Substitutions in a nanobody against an M10 family metallopeptidase domain

The starting design is a 113-residue nanobody that rests all three of its CDR loops on strands and loops of an M10 family metallopeptidase C-terminal domain-containing protein from Sphingomonas. Nothing here has been assayed: all structures and effects on binding are computed predictions. Numbering runs sequentially along each chain, with no antibody scheme.

Target: MSLSSFGEASVGTYNGNHKSQTINASNKADSIFARGGDDTVYANGGDDQAWGGHGHDIVYGGGGNDTLRGGEGNNADEGNDALYGEAGNDTLIGERGNDFLDGGDGDDQLIGGEGDDTLVGGAGADNFAFYPGWGPAGNDRILDFTSGEDTLDLRVYQLSQADVVITSSGSDSLVAVDVNGDGLADFQITLVGASSPVWSDFLLV

Starting design: QVQLVESGGGLVQPGRSLRLSCAASGYPFIFTYMAWYRQAPGKQRELVASIVRDTTINYADSVKGRFTISRDNGKNTVYLQMNSLKPEDTAVYYCNVNGNNYWGQGTQVTVSS

Computed backbone of the complex, before any changes:
Amino acid sequence: MSLSSFGEASVGTYNGNHKSQTINASNKADSIFARGGDDTVYANGGDDQAWGGHGHDIVYGGGGNDTLRGGEGNNADEGNDALYGEAGNDTLIGERGNDFLDGGDGDDQLIGGEGDDTLVGGAGADNFAFYPGWGPAGNDRILDFTSGEDTLDLRVYQLSQADVVITSSGSDSLVAVDVNGDGLADFQITLVGASSPVWSDFLLV
Amino acid sequence: QVQLVESGGGLVQPGRSLRLSCAASGYPFIFTYMAWYRQAPGKQRELVASIVRDTTINYADSVKGRFTISRDNGKNTVYLQMNSLKPEDTAVYYCNVNGNNYWGQGTQVTVSS
């Protein structure tokens, strides 16, 4: 597969095509639509918005407060999107698929979406949010959860502590969530290598 | 896809040291999280140590103070310095990157009189 890059970055809107591409945006606030193919996006500086689109995309936010999305309509993709916020307070949204999200430096918001996602908050106070909008959350893994600093955000479900069961599994902590009150967990969050989180780490309401 | 090559294992006496290495290549380009796991006969694979970039390090309680994880980002390589080895450290050691499900062949560490 041949990858290409655009030349000198420019301010504004960047539109890819249906082929695998490299898009290199400006150091100003940009909107980037990579579309089809397996794309690599460098949003660079500025507060950017980037959509990977269809295919297995890699998106780098760069500097600034960025919003990065894995894309749409990639339910049958075998590969996963990789979103790297880098510096700044970023919002990363995997959407559908089994995605890798790395917030980087700063206070980031990470939303895995549908599928089994792997999340790294990085430095700073990061918010791991779990929404039903893209289909069922799978078994997400957070590789660097820091109690007292990072947050597990379940507010959309309006839960009580009784709806959340925290257990240990080897060196991991498992967070099982019952969103419909039937006494059975609907999804699970694995905090890899982390001691048990405390209730102040959660936003339930 | 991701390829992982572990090395540095061997047969050693209790109290001795070994240094493991694992070269990682493939997709994605940045390996943010690197870790060592081990699996002893008849047991499940367990986390030994992990490192996020160069800053956030975690160790299993059984190895704290004896093992040191480090990495060389220029070579996409993670290391495990294992000091004061004990018979219970006997296992196949595996590296992991970014929490994925791809595993190499591992490297055998045997600590025995």

In CDR1, binder Y27 and F29 lie against target I58, I30 against target Y60 and Y84, and Y33 against target L143. Target D102 forms a hydrogen bond with binder T32 and a salt bridge with R53 in CDR2, where N58 bonds to the backbone of target G193. In CDR3, N98 rests on target F100 and the G99 backbone bonds to target R141. Every substitution is in the binder, and each trial is compared with the reference, the best design up to that point.

Trial 1. The F29W+Y33T+R53N variant probably binds far less strongly. It has no reliable pose. The substitutions enlarge the ring on target I58, remove the ring on target L143 and take away the charge paired with target D102. Any of these could be responsible, and the starting design remains the reference.

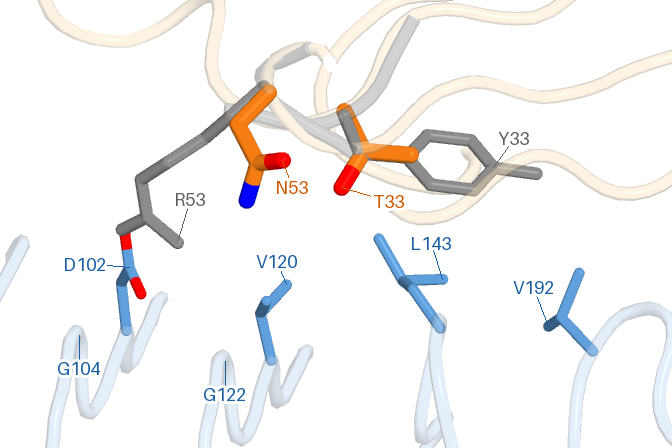
R53N and Y33T overlaid on the reference pose near target D102 and L143, with old side chains gray, new ones orange and target residues blue. Here and below, any dashes link polar atoms that lie close in one sampled model; the text goes by what most predictions agree on, which may be fewer bonds.

Trial 2. For Y27D+I30R+T32S, the predicted binding improves. Binder R30 keeps the isoleucine's packing on target Y60 and Y84 and its backbone bond to Y84, while adding a salt bridge to target E86. Arginine suits such a site, with a long stem for the rings and a charged tip for the acid. S32 still bonds to target D102 and now touches F100, and binder V52 settles against target V120 and D144. D27 gives up the contact with target I58. The three substitutions enter the reference together.

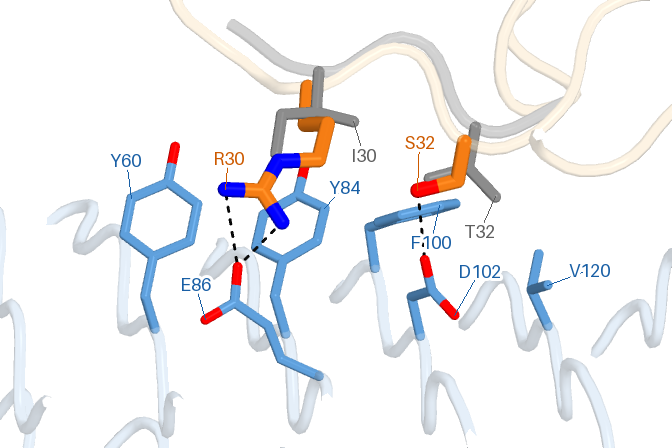
I30R and T32S beside target Y60, Y84, E86, F100 and D102.

Trial 3. The modelled grip of the R30M+R53M variant loosens sharply. No dependable pose emerges. Methionine retains much of arginine's length but none of its charge, so the likely cost is the loss of salt bridges to target E86 and D102.

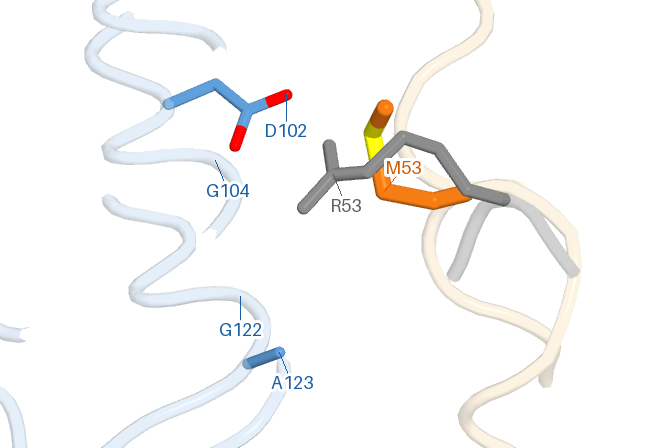
R53M overlaid on the reference pose near target D102 and G104.

Trial 4. Incorporating V52T+T56H+N98S is expected to reduce affinity greatly. The binder cannot be placed with confidence. In CDR2, T52 puts a hydroxyl where valine meets target V120, and H56 adds a ring where threonine only grazes target D144. In CDR3, S98 shortens the side chain resting on target F100. Their separate effects are unknown.

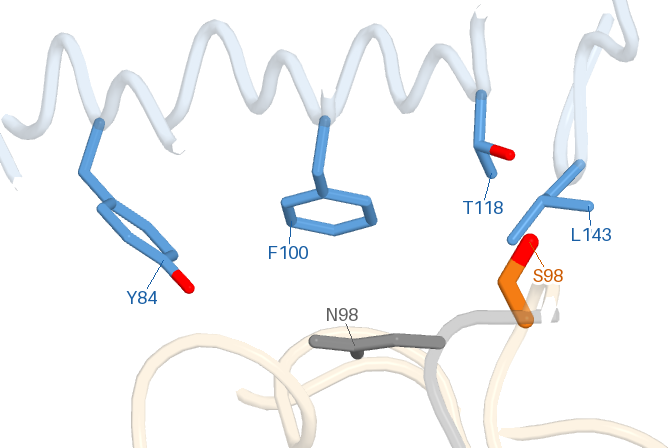
N98S overlaid on the reference pose near target F100 and T118.

Trial 5. The model indicates that P28I+F29P strengthens the interface. The CDR1 proline effectively moves along by one position. P29 touches target I58 and Y84, where phenylalanine touched I58 and A82, and I28 makes no lasting contact, where proline brushed target Y60. Binder R30 loses its backbone bond to target Y84. These contacts do not clearly explain the gain, which may reflect a better loop shape. Both substitutions are carried forward.

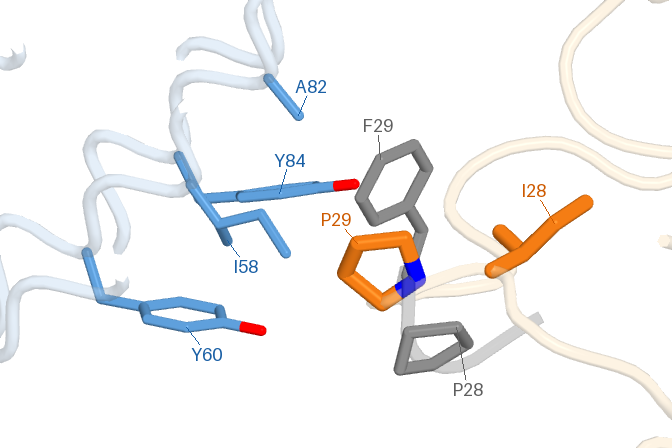
F29P and P28I beside target I58, Y60, A82 and Y84.

Trial 6. Carrying R30G+Y33W+T56K, the binder forms a stronger predicted interaction than the reference does. Where threonine made only glancing contact, binder K56 forms salt bridges with target D144 and D150 and hydrogen bonds to T146 and the backbones of G122 and D144. This oxygen-rich loop region is a natural home for a lysine amine. W33 extends the packing from target L143 to V192 and bonds to the L143 backbone. G30 gives up arginine's packing and salt bridge but restores the backbone bond to target Y84, and the P29 backbone gains one to target Y60. This variant becomes the reference.

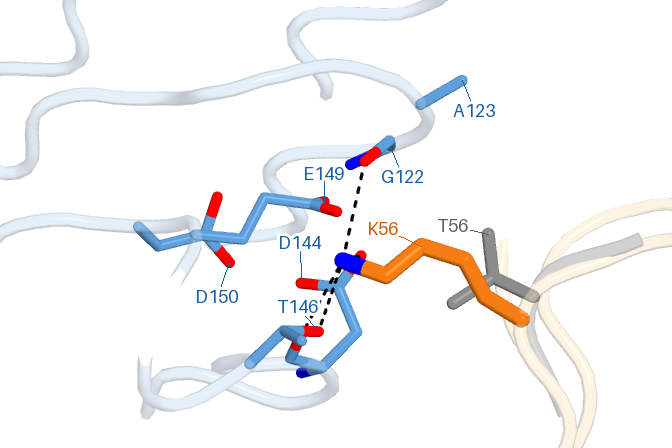
T56K beside target G122, D144, T146 and D150.

Trial 7. The S32E variant probably binds much more weakly. Its pose is unresolved. Binder S32 sits against target F100 and hydrogen-bonds to D102, so glutamate would bring a longer, negative side chain up to an acid. Repulsion and crowding are both plausible causes.

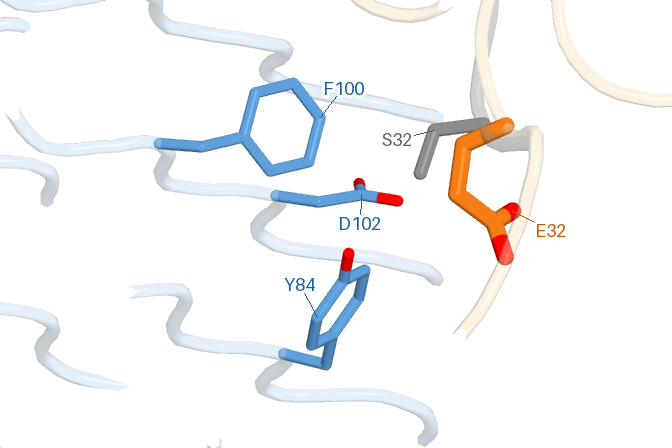
S32E beside target Y84, F100 and D102.

Trial 8. For K56S+G99R, the predicted binding is greatly weakened. No reliable complex is obtained. Serine lacks the reach and charge with which binder K56 engages target D144 and D150, while R99 brings a positive charge close to target R141. Either change could account for the loss.

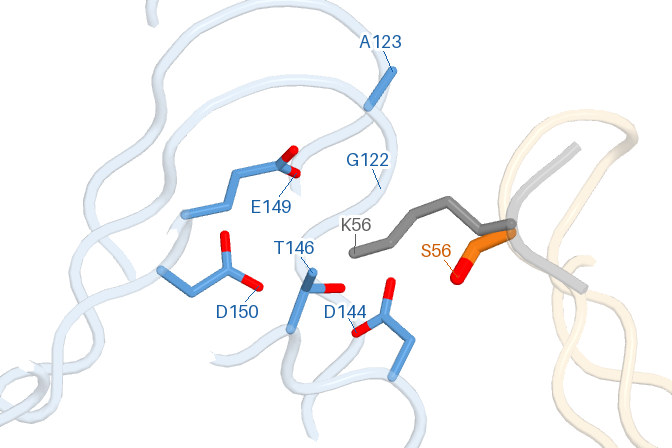
K56S overlaid on the reference pose near target D144, T146 and D150.

Trial 9. The computed grip of the S32R+K56G+G99F variant loosens severely. The binder has no well-defined placement. R32 could in principle pair with target D102, but it is far larger than serine. F99 adds bulk by target R141, and G56 removes the lysine's salt bridges, so no single cause can be assigned.

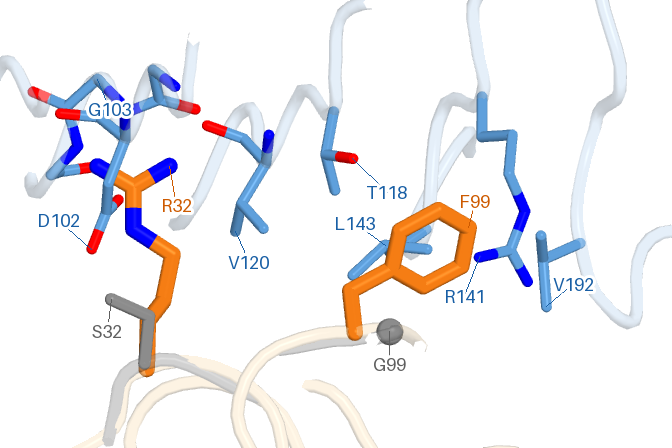
S32R and G99F overlaid on the reference pose near target D102, R141 and L143.

Trial 10. Incorporating G99D is expected to leave affinity about the same. Binder D99 trades glycine's backbone bond to target R141 for a salt bridge with that residue, and packs against R141 and L143. The gains and losses appear to balance, and the reference keeps G99.

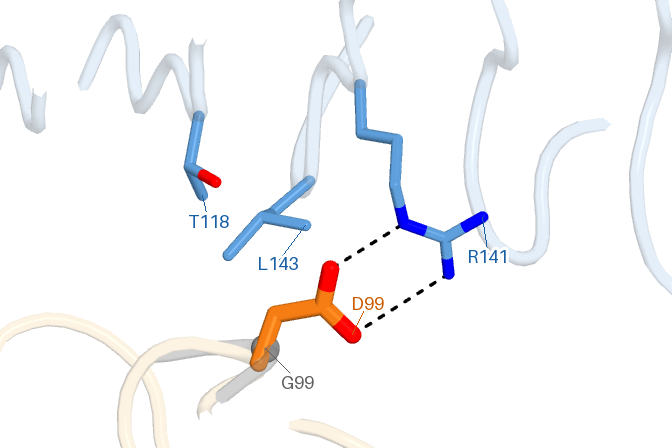
G99D beside target T118, R141 and L143.

Trial 11. According to the model, G99Y weakens the interface substantially. Binder Y99 lies against target R141, L143 and V192, but the backbone bond to R141 is gone. Unlike aspartate, tyrosine offers no salt bridge in exchange, and its bulk may disturb the fit. Added packing evidently does not compensate.

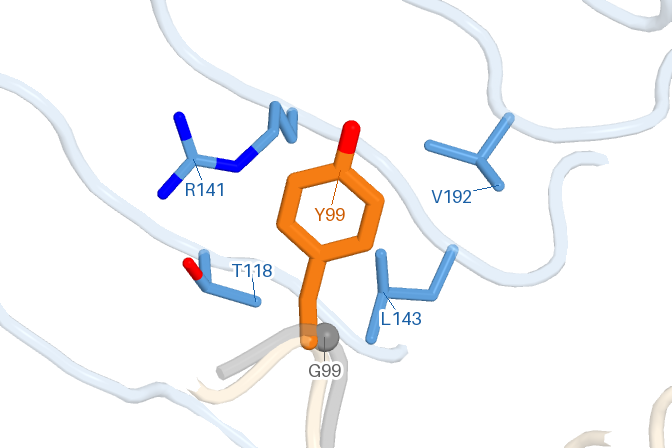
G99Y beside target R141, L143 and V192.

Trial 12. With P29L+S32N+R53Y, the predicted interaction is far weaker than that of the reference. No trustworthy pose is found. L29 frees the backbone that proline constrains beside target I58 and Y84. N32 and Y53 alter both binder partners of target D102, enlarging one and neutralizing the other, which may be the main cost.

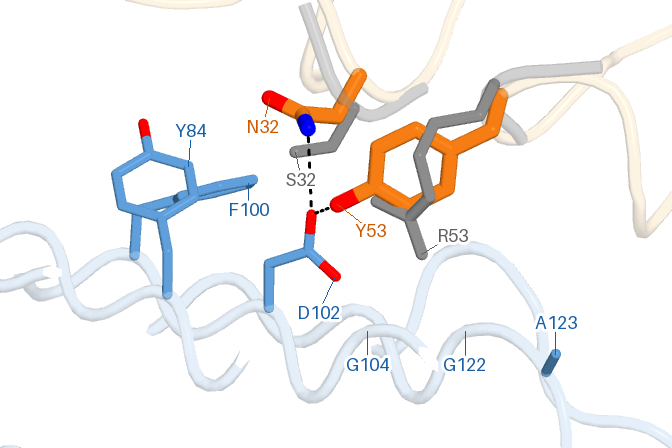
S32N and R53Y beside target F100, D102 and G104.

Trial 13. The S32Q+V52T+N98G variant probably binds far less tightly. Its position on the target is uncertain. Q32 lengthens the side chain at target D102, T52 makes the contact with target V120 more polar, and G98 strips a side chain from target F100. Any of them could disturb this central patch.

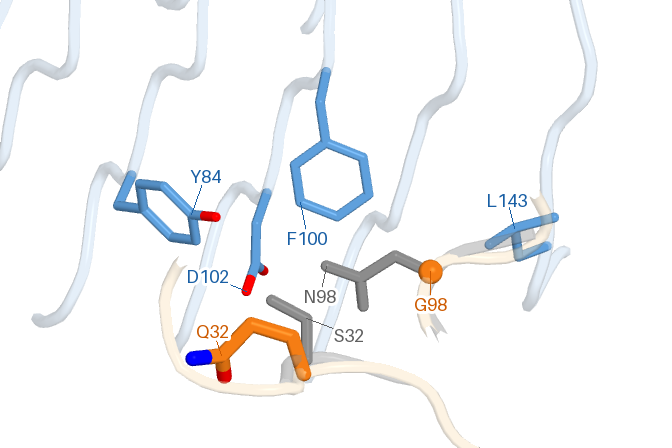
S32Q and N98G overlaid on the reference pose near target F100 and D102.

Trial 14. For G30R, the predicted binding improves. Binder R30 again lies on target Y60 and Y84 and pairs with E86, and it now hydrogen-bonds to Y60. The backbone bonds from binder positions 29 and 30 are lost, while framework L47 gains one to target S171. This lone substitution shows that arginine is favored over glycine here, and suggests that the gain in trial 6 came from W33, K56 or both. R30 joins the reference.

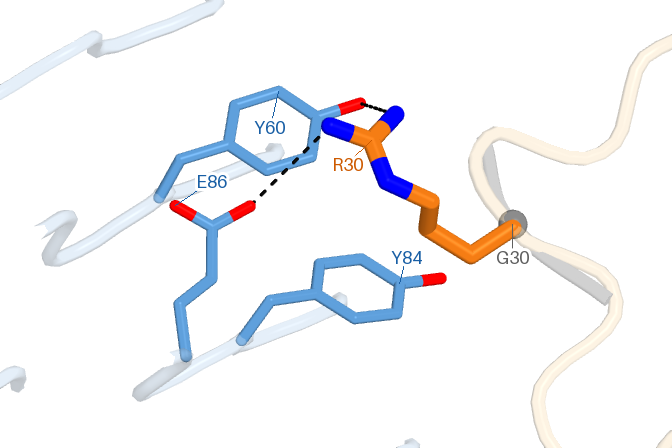
G30R beside target Y60, Y84 and E86.

Trial 15. The modelled grip of the P29F+K56V+G99E variant loosens greatly. No convincing pose results. Valine cannot supply the lysine's bonds to target D144, T146 and D150, and F29 reverses the proline substitution at target I58. E99 could pair with target R141 as aspartate does, but its own effect is hidden by the other changes.

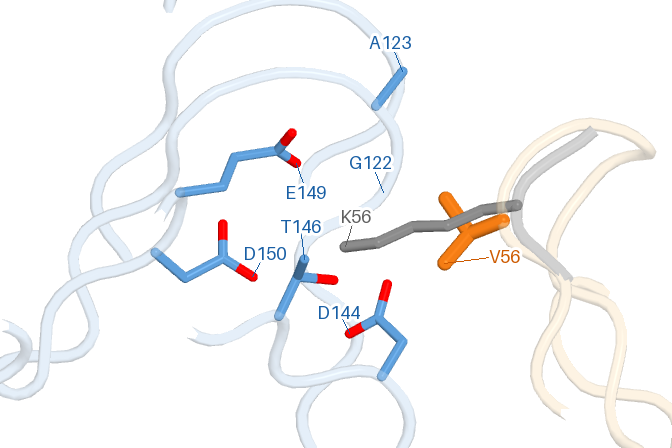
K56V overlaid on the reference pose near target D144, T146 and D150.

Trial 16. Incorporating R53Q+N58S+N98F is expected to reduce affinity sharply. The complex is poorly defined. Q53 cannot form the salt bridge to target D102, S58 may fall short of the target G193 backbone, and F98 may crowd target F100.

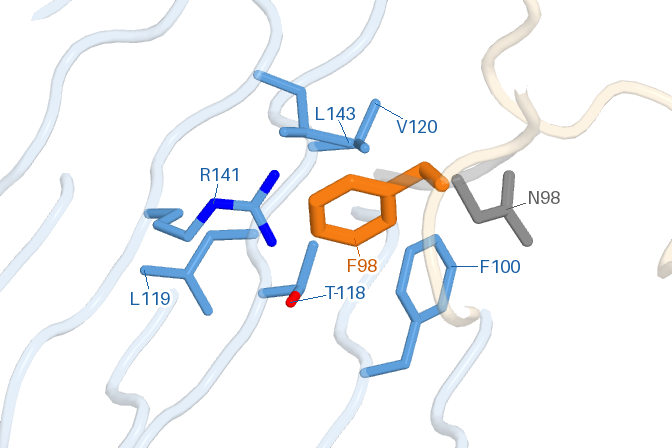
N98F overlaid on the reference pose near target F100, V120 and L143.

Trial 17. The model indicates that S32G+R53N+N58D weakens the interface greatly. Again no pose is dependable. G32 removes the hydroxyl and N53 the positive charge that face target D102. D58 also lacks the amide with which asparagine can donate a hydrogen bond to the target G193 backbone.

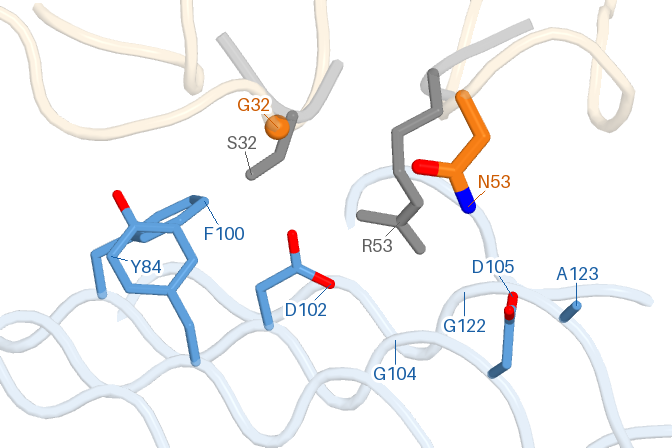
S32G and R53N beside target F100, D102 and G104.

Trial 18. Carrying R30M+W33F+R53K, the binder forms a much weaker predicted interaction. M30 still rests on target Y60 and Y84 but loses the hydrogen bond and the salt bridge to E86. F33 keeps the packing on target L143 without the backbone bond or the V192 contact. K53, though positive, only skims target G104 and no longer pairs with D102. Similar side chains thus keep some packing while shedding the polar contacts, which probably explains the decline.

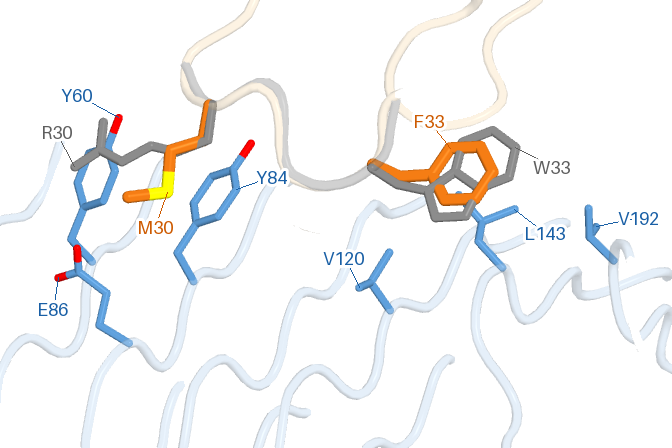
R30M and W33F beside target Y60, Y84, E86, L143 and V192.

The best design overall is that of trial 14, which carries Y27D+P28I+F29P+I30R+T32S+Y33W+T56K. It is predicted to bind far better than the starting design, and its interface is modelled with confidence.

Final design: QVQLVESGGGLVQPGRSLRLSCAASGDIPRFSWMAWYRQAPGKQRELVASIVRDTKINYADSVKGRFTISRDNGKNTVYLQMNSLKPEDTAVYYCNVNGNNYWGQGTQVTVSS

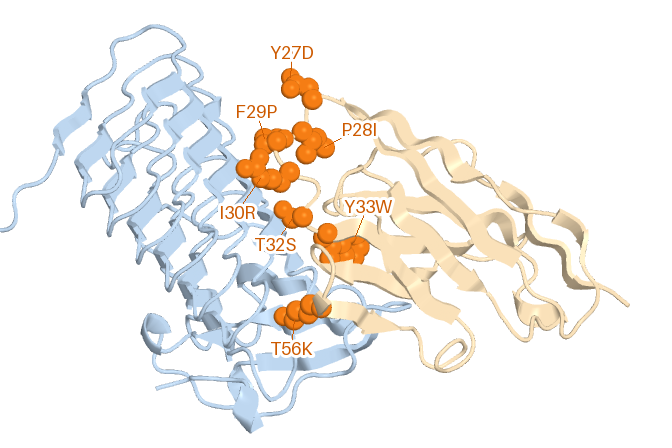
The final complex, with the target pale blue, the binder pale orange and side chains that differ from the start as orange spheres.

The predictions favor a binder that meets this target's acidic residues with long, positive side chains: R30 for target E86, R53 for target D102, and K56 for target D144 and D150. Between these, they favor a small hydroxyl residue at binder position 32 beside target F100 and D102, and tryptophan at 33 to cover target L143 and V192 while bonding to the backbone. Binder P29 on target I58 and Y84, V52 on V120, N58 at G193 and N98 on F100 complete the interface. Binder position 99, facing target R141, suits glycine or aspartate.

The clearest things to avoid are glutamate at binder position 32, tyrosine at 99 and the loss of arginine at 30, each tested alone. The predictions also argue against replacing R53, even with lysine, shortening K56 or putting large residues at 32, although these changes were tested only alongside others.